Client: My target is a DNA-binding helix-turn-helix protein from Actinomyces: MSDPTFDFALTLRCYRKRLGLDQAELAELLNVTQATISRWEAGIRAPRDPVEVLMHLHELSDVFDDIVDDVIALAMSDAAGRVILTTYQINEHWWLADERARDLALPASMHQAATAQAAREISADDGTVVTIRASR

The starting nanobody is: EVQVVESGGGLVQPGGSLRLSCAASGFTISSIVRGLGWYRQAPGNQHERVAIITSTGITEYPDSVKGRFTISRDNAKNTGYLQMNSLKSEDTAVYYCAAGLKNQGFKDYWGQGTQVTVSS

Predicted structure:
Amino acid sequence: MSDPTFDFALTLRCYRKRLGLDQAELAELLNVTQATISRWEAGIRAPRDPVEVLMHLHELSDVFDDIVDDVIALAMSDAAGRVILTTYQINEHWWLADERARDLALPASMHQAATAQAAREISADDGTVVTIRASR
Amino acid sequence: EVQVVESGGGLVQPGGSLRLSCAASGFTISSIVRGLGWYRQAPGNQHERVAIITSTGITEYPDSVKGRFTISRDNAKNTGYLQMNSLKSEDTAVYYCAAGLKNQGFKDYWGQGTQVTVSS
């Protein structure tokens, strides 16, 4: 064993799950097949350049962090002081509202995961009540 | 230390235009801002958000001003703007700029406001 602190398969799975992506969605974003992602996460096969794959995951994580910031910035308060966060259930509805999401073909599941993180960030600050709703 | 200051308010006739400015100090709009918003408040009413622009450039407006108001920012000048066209008497209010910063939860930094009066 050469590096006991690095587990590519588990690291890949952790990043994918944090981003709110299933294996097919991540495969599309990384321009590989779903079967490739499945084999990498199972530890059956390693990528030729695991550092390159990790750099792509970090880039996606930066995009994810931007989405969290956008969700918080766009949030509204209702008359009771509750914060309302809006997310998407359909990719194309998000893509109409966000050119970057459209140009990168980001799935709505990623926006949903970012919205959950935004909700936690808001409520953890002072216990503010947060409600999540679907956009049109 | 972290401040925004509004300017550009005034008296204008119905149908006229005004451009409000929001000068930021103590932070850089391009690097640590999640969003920059414009709000207005008429006497006896609560604040109404009339425009928001996010760090990634997404904008939103309520129906009451959509098509008439445009939010923008100029990162080189560390300044945000609200272009208000086709003004109506109902737009009379104090207008506030507010900035939300990254990694500070749901906290906004507000300016002191600038009066806009639309009257014939």

Where do they meet?

Consultant: Mainly along a target helix bearing acidic Asp66, Asp69 and Asp70, followed by nonpolar Ile72, Ala73 and Leu74. All three binder CDR loops reach it, and framework Arg49 hydrogen-bonds to the target backbone at Ala73, Leu74 and Ala75. Numbering is sequential along each chain, not an antibody scheme. Every structure and outcome here is computed, with nothing measured experimentally.

Client: Call the best design at each step the template. What does mutating binder Gly35 to Trp and Ile52 to Tyr do?

Consultant: It is predicted to weaken binding greatly. Gly35 grazes target Ala73 and Ile52 rests against Leu74, but the mutant cannot be placed reliably. Two large rings may crowd the helix.

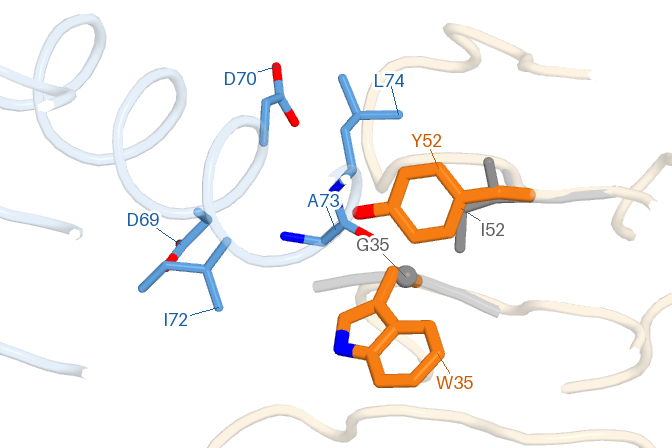
Gly35 to Trp and Ile52 to Tyr overlaid on the template pose near Ala73 and Leu74, with old side chains gray, new ones orange and target residues blue. Throughout, dashed lines are the polar contacts of just the one model drawn; only those that persist from model to model count as bonds in the text.

Client: What about Arg34 to Gln with Phe106 to Leu?

Consultant: That mutant comes out behind in the prediction. Gln34 touches target Ile72 and Ala73 but lacks arginine's salt bridges to Asp69 and Glu121. Leu106 keeps target Ile122 while trading Ala75 and Val83 for Ile72. The lost charge is a plausible cause.

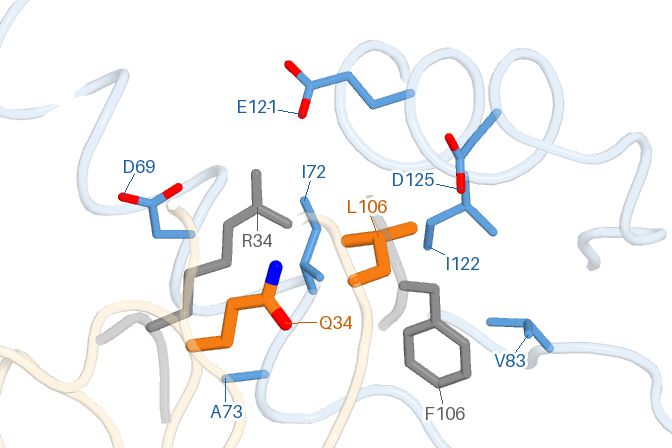
Arg34 to Gln and Phe106 to Leu, with target Asp69, Ile72, Glu121 and Ile122.

Client: And Arg34 to Leu with Ser55 to Val?

Consultant: The predicted effect is negative. Leu34 lies against target Asp69, Ile72 and Ala73 without pairing charges, and position 55 loses its faint contact with Asp70. Binder Lys102 gains a salt bridge to Asp69, apparently too little compensation.

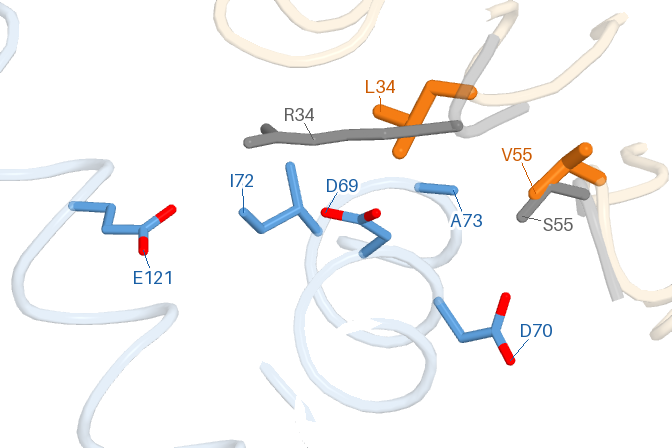
Arg34 to Leu and Ser55 to Val, with target Asp69, Asp70 and Ile72.

Client: Arg34 to Lys, together with Ile52 to Thr?

Consultant: This is expected to reduce affinity sharply, and no dependable complex emerges. Lysine keeps the charge but may not span the target's Asp69 and Glu121 as arginine does, while threonine offers Leu74 less nonpolar surface. Either could be responsible.

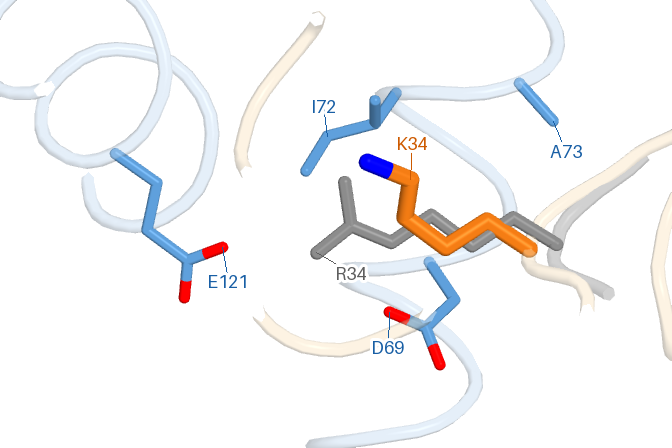
Arg34 to Lys, with target Asp69, Ile72 and Glu121.

Client: How does Arg34 to Leu fare alongside Thr54 to Asn?

Consultant: It falls far behind in the prediction, with its placement uncertain. Thr54 in the template hydrogen-bonds to target Asp70 and nestles against Ala73 and Leu74. The earlier Leu34 mutant suffers less, suggesting that asparagine fits this partly nonpolar spot poorly.

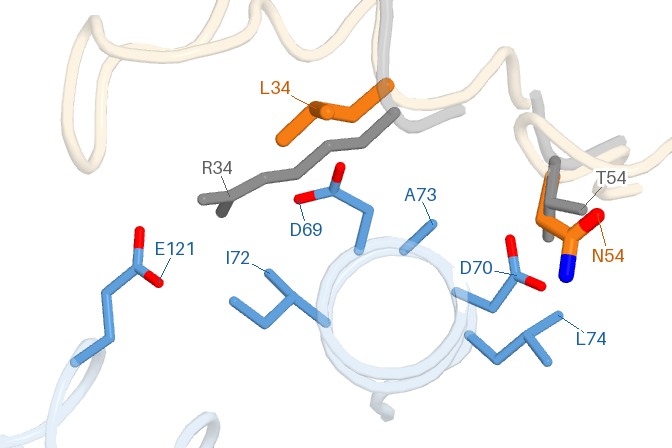
Arg34 to Leu and Thr54 to Asn overlaid on the template pose, near target Asp69, Asp70 and Leu74.

Client: What of Ile52 to Phe and Ile58 to Tyr?

Consultant: They are predicted to diminish binding severely. Both isoleucines touch target Leu74, and Ile58 also meets Asp70 and Asp98. The mutant has no trustworthy pose, so I can only infer that the rings are too bulky.

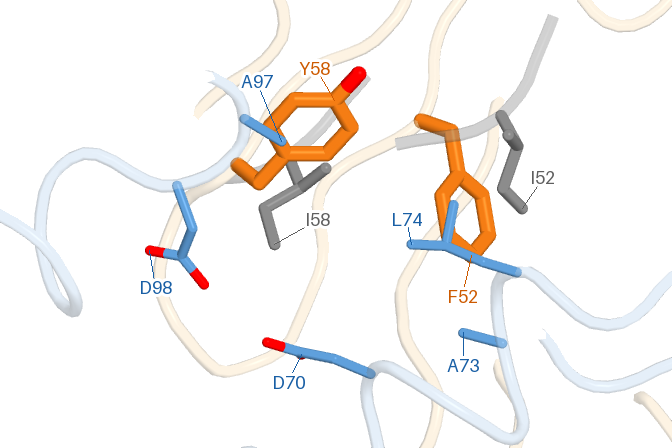
Ile52 to Phe and Ile58 to Tyr, with target Asp70, Leu74 and Asp98.

Client: Ser55 to Asp plus Glu60 to Met?

Consultant: That pair is expected to reduce affinity. Met60 preserves the contact with target Leu74, but Asp55 makes no lasting contact, and binder Arg34 loses its bridge to Glu121. An added acid near target Asp70 may be repelled.

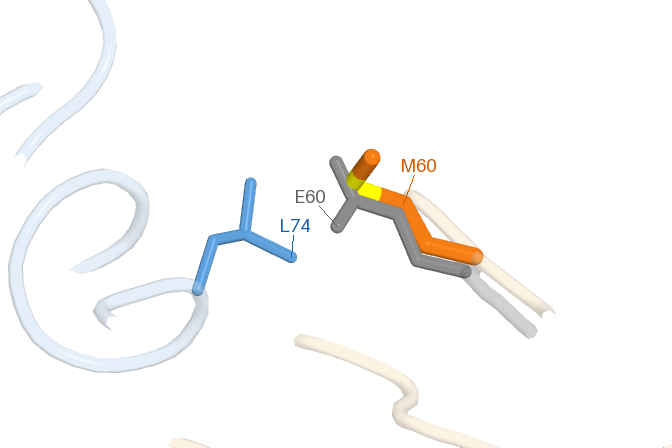
Glu60 to Met, with target Leu74.

Client: Suppose we change Glu60 to Ser and Gly105 to Ile.

Consultant: The predicted effect is strongly negative, leaving the binding geometry unresolved. Serine may be too short to reach target Leu74 as Glu60 does. Gly105 only skims target Ile72 and Glu121, and isoleucine could crowd them or distort CDR3.

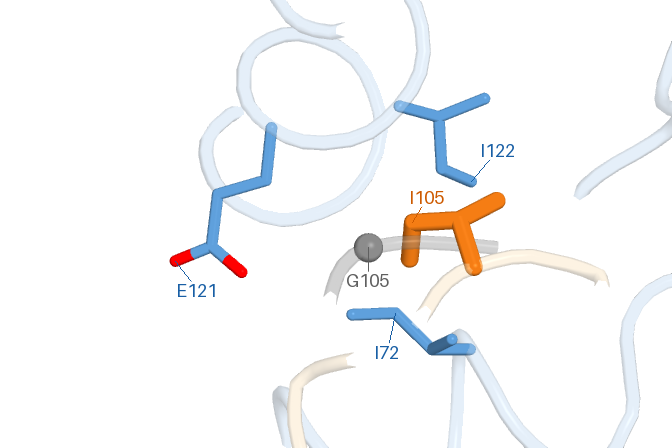
Gly105 to Ile, with target Ile72, Glu121 and Ile122.

Client: And Arg34 to Tyr with Thr54 to Leu?

Consultant: Binding is predicted to weaken markedly, and no convincing pose results. Tyrosine cannot replace arginine's salt bridges, nor can leucine's side chain hydrogen-bond to target Asp70, so the acids probably lose their partners.

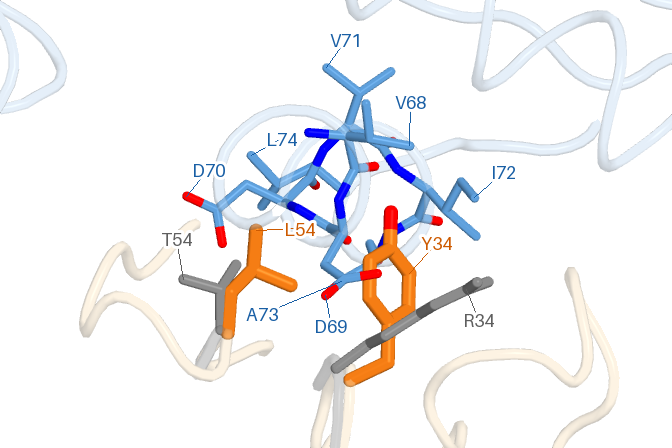
Arg34 to Tyr and Thr54 to Leu overlaid on the template pose, near target Asp69, Asp70 and Ala73.

Client: What happens with Ser55 to Gly and Gly100 to Gln?

Consultant: This mutant comes out ahead in the prediction and becomes the template. Gly55 grazes target Asp70 as serine does. Gln100 brushes Ile72 and Ala73, where glycine has no stable contact, while binder Ile58 slips off Leu74. These small shifts hardly explain the gain, though glycine might ease the CDR2 turn.

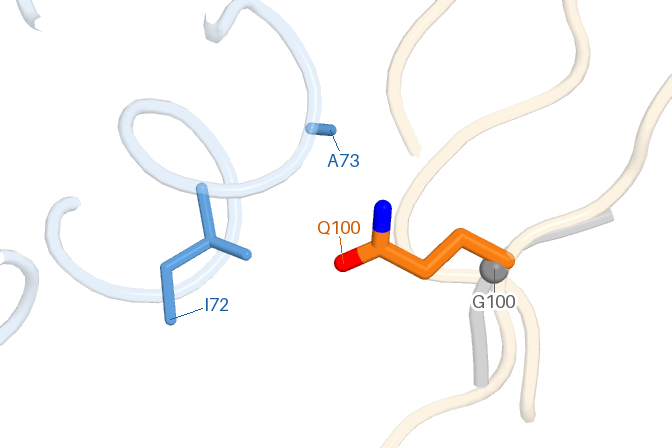
Gly100 to Gln, with target Ile72 and Ala73.

Client: On that template, how about Val33 to Leu and Phe106 to Leu?

Consultant: They are predicted to strengthen binding, and both carry forward. Position 33 has no steady target contact either way. Leu106 gives up target Ile72, Ala75 and Val83, keeps Ile122 and adds Asp125. Binder Ile58 regains Leu74, and Arg34 gains Ala73 but loses its Glu121 bridge, which therefore seems dispensable. Leu106 also appears in the Gln34 mutant that falls behind, so it cannot be credited alone.

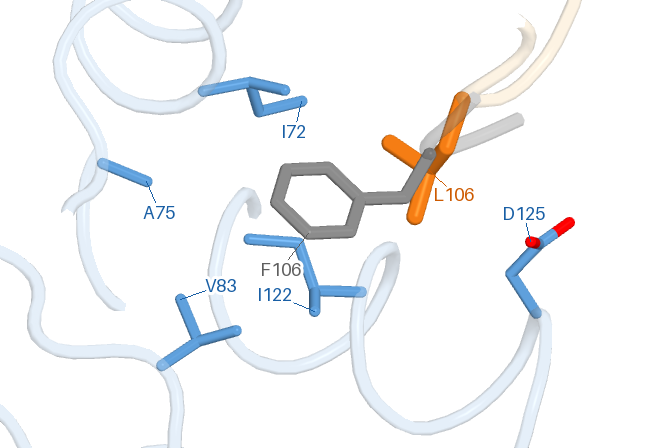
Phe106 to Leu, with target Ile72, Val83, Ile122 and Asp125.

Client: Ile58 to Val with Glu60 to Arg?

Consultant: Predicted binding is essentially unchanged, so the template stays. Val58 retains target Asp98 but loses Asp70 and Leu74, and binder Thr54 loses Ala73. Arg60 still touches target Leu74 and adds hydrogen bonds to Tyr88 and the Ala97 backbone. Gains and losses may cancel.

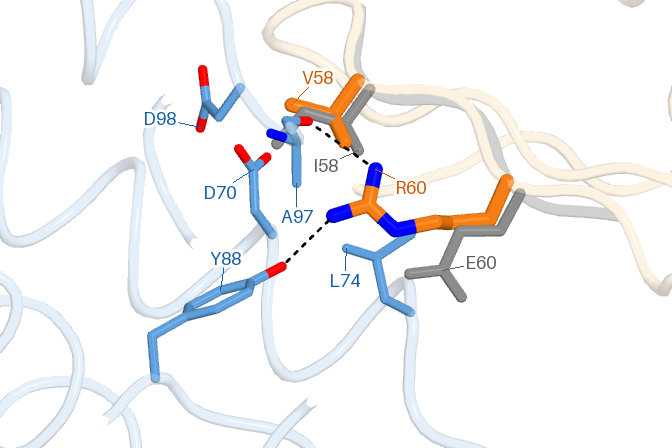
Ile58 to Val and Glu60 to Arg, with target Leu74, Tyr88, Ala97 and Asp98.

Client: What about Lys102 to His and Leu106 to Asn?

Consultant: They are expected to reduce affinity substantially. Lys102 forms a salt bridge with target Asp66 in this template, whereas His102 hydrogen-bonds to Asp69. Asn106 leaves Ile122 and Asp125 and scarcely reaches Ile72. Losing both a charge pair and nonpolar packing probably explains the drop.

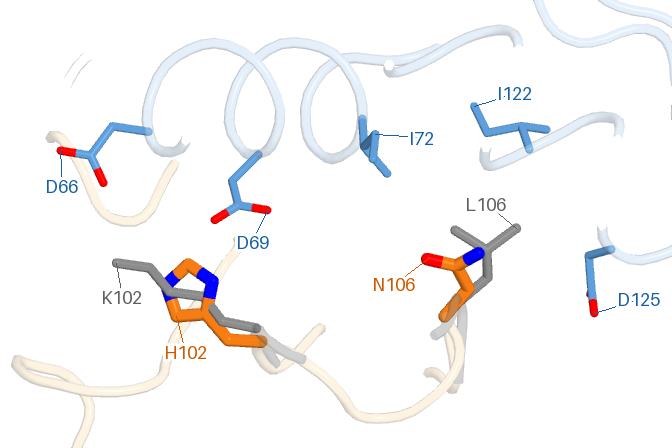
Lys102 to His and Leu106 to Asn, with target Asp66, Asp69 and Ile122.

Client: And Thr54 to Tyr with Glu60 to Met?

Consultant: The mutant comes out far behind in the prediction, without a reliable pose. Met60 retains target Leu74 in an earlier mutant, so suspicion falls on tyrosine, which may not fit threonine's place against Asp70, Ala73 and Leu74.

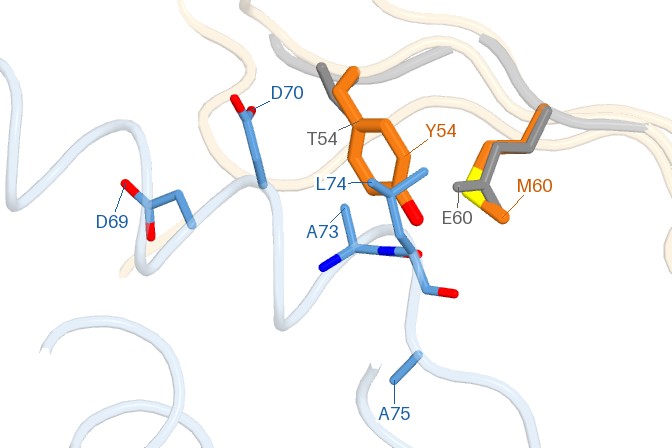
Thr54 to Tyr and Glu60 to Met overlaid on the template pose, near target Asp70, Ala73 and Leu74.

Client: Gly35 to Tyr plus Lys102 to Tyr?

Consultant: The predicted effect is large and negative, and the new contacts are unclear. Tyr102 cannot form lysine's salt bridge to target Asp66, and a ring replacing Gly35 may again collide with the helix near Ala73.

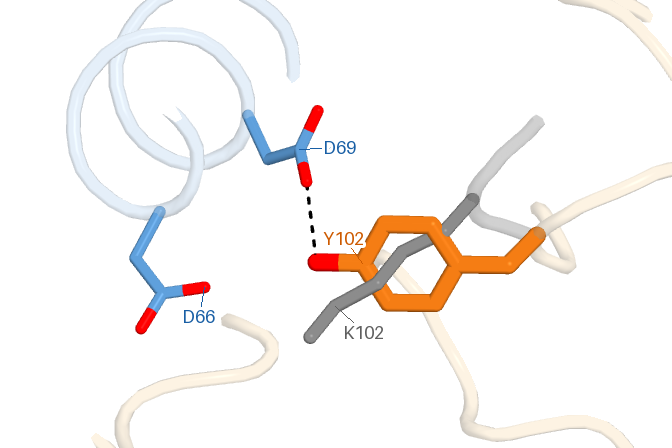
Lys102 to Tyr, with target Asp66 and Asp69.

Client: How about Thr56 to Leu and Ile58 to Trp?

Consultant: They are predicted to diminish binding greatly, with no credible arrangement of the complex. Thr56 touches target Asp66 and hydrogen-bonds to Asp70, a bond leucine's side chain cannot make. Tryptophan may also overfill Ile58's space between Asp70, Leu74 and Asp98.

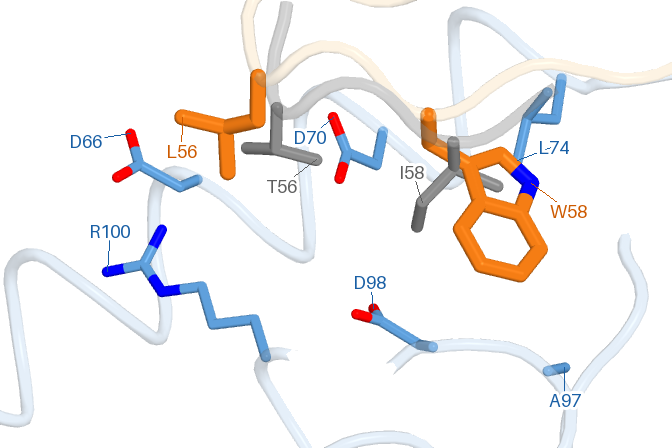
Thr56 to Leu and Ile58 to Trp, with target Asp66, Asp70, Leu74 and Asp98.

Client: Which design is best overall?

Consultant: The one carrying Val33 to Leu, Ser55 to Gly, Gly100 to Gln and Phe106 to Leu. It comes out far ahead of the start in the prediction, with a confidently modelled interface: EVQVVESGGGLVQPGGSLRLSCAASGFTISSILRGLGWYRQAPGNQHERVAIITGTGITEYPDSVKGRFTISRDNAKNTGYLQMNSLKSEDTAVYYCAAQLKNQGLKDYWGQGTQVTVSS

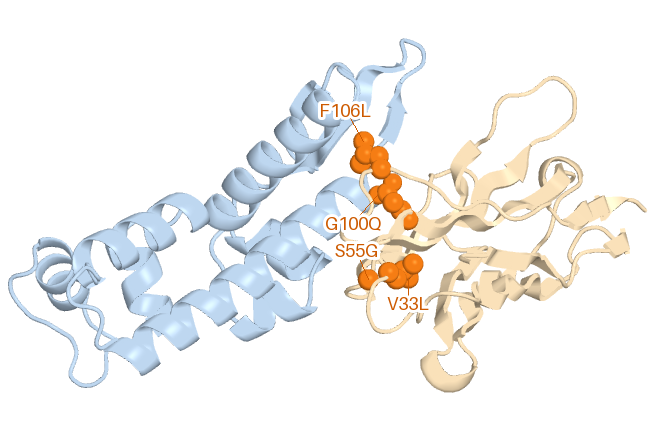
The final complex, with the target pale blue, the binder pale orange and side chains that differ from the start as orange spheres.

Client: So what does this target want from a binder?

Consultant: The predictions favor positive charges and small hydrogen-bond donors facing its acids: binder Arg34 with target Asp69, Lys102 with Asp66, and Thr54 and Thr56 with Asp70. They also favor medium-sized aliphatic side chains on its nonpolar patches: binder Ile52 and Ile58 around target Leu74, and Leu106 against Ile122. Binder Arg49 holds the target backbone, though no mutant tests it, and position 60 reaches Leu74 with several long side chains.

The predictions disfavor mutants that replace binder Arg34 or Lys102, remove those threonine hydroxyls, or put aromatic rings at 35, 52, 54 or 58. Because the mutations all come in pairs, each preference for a single position remains an inference.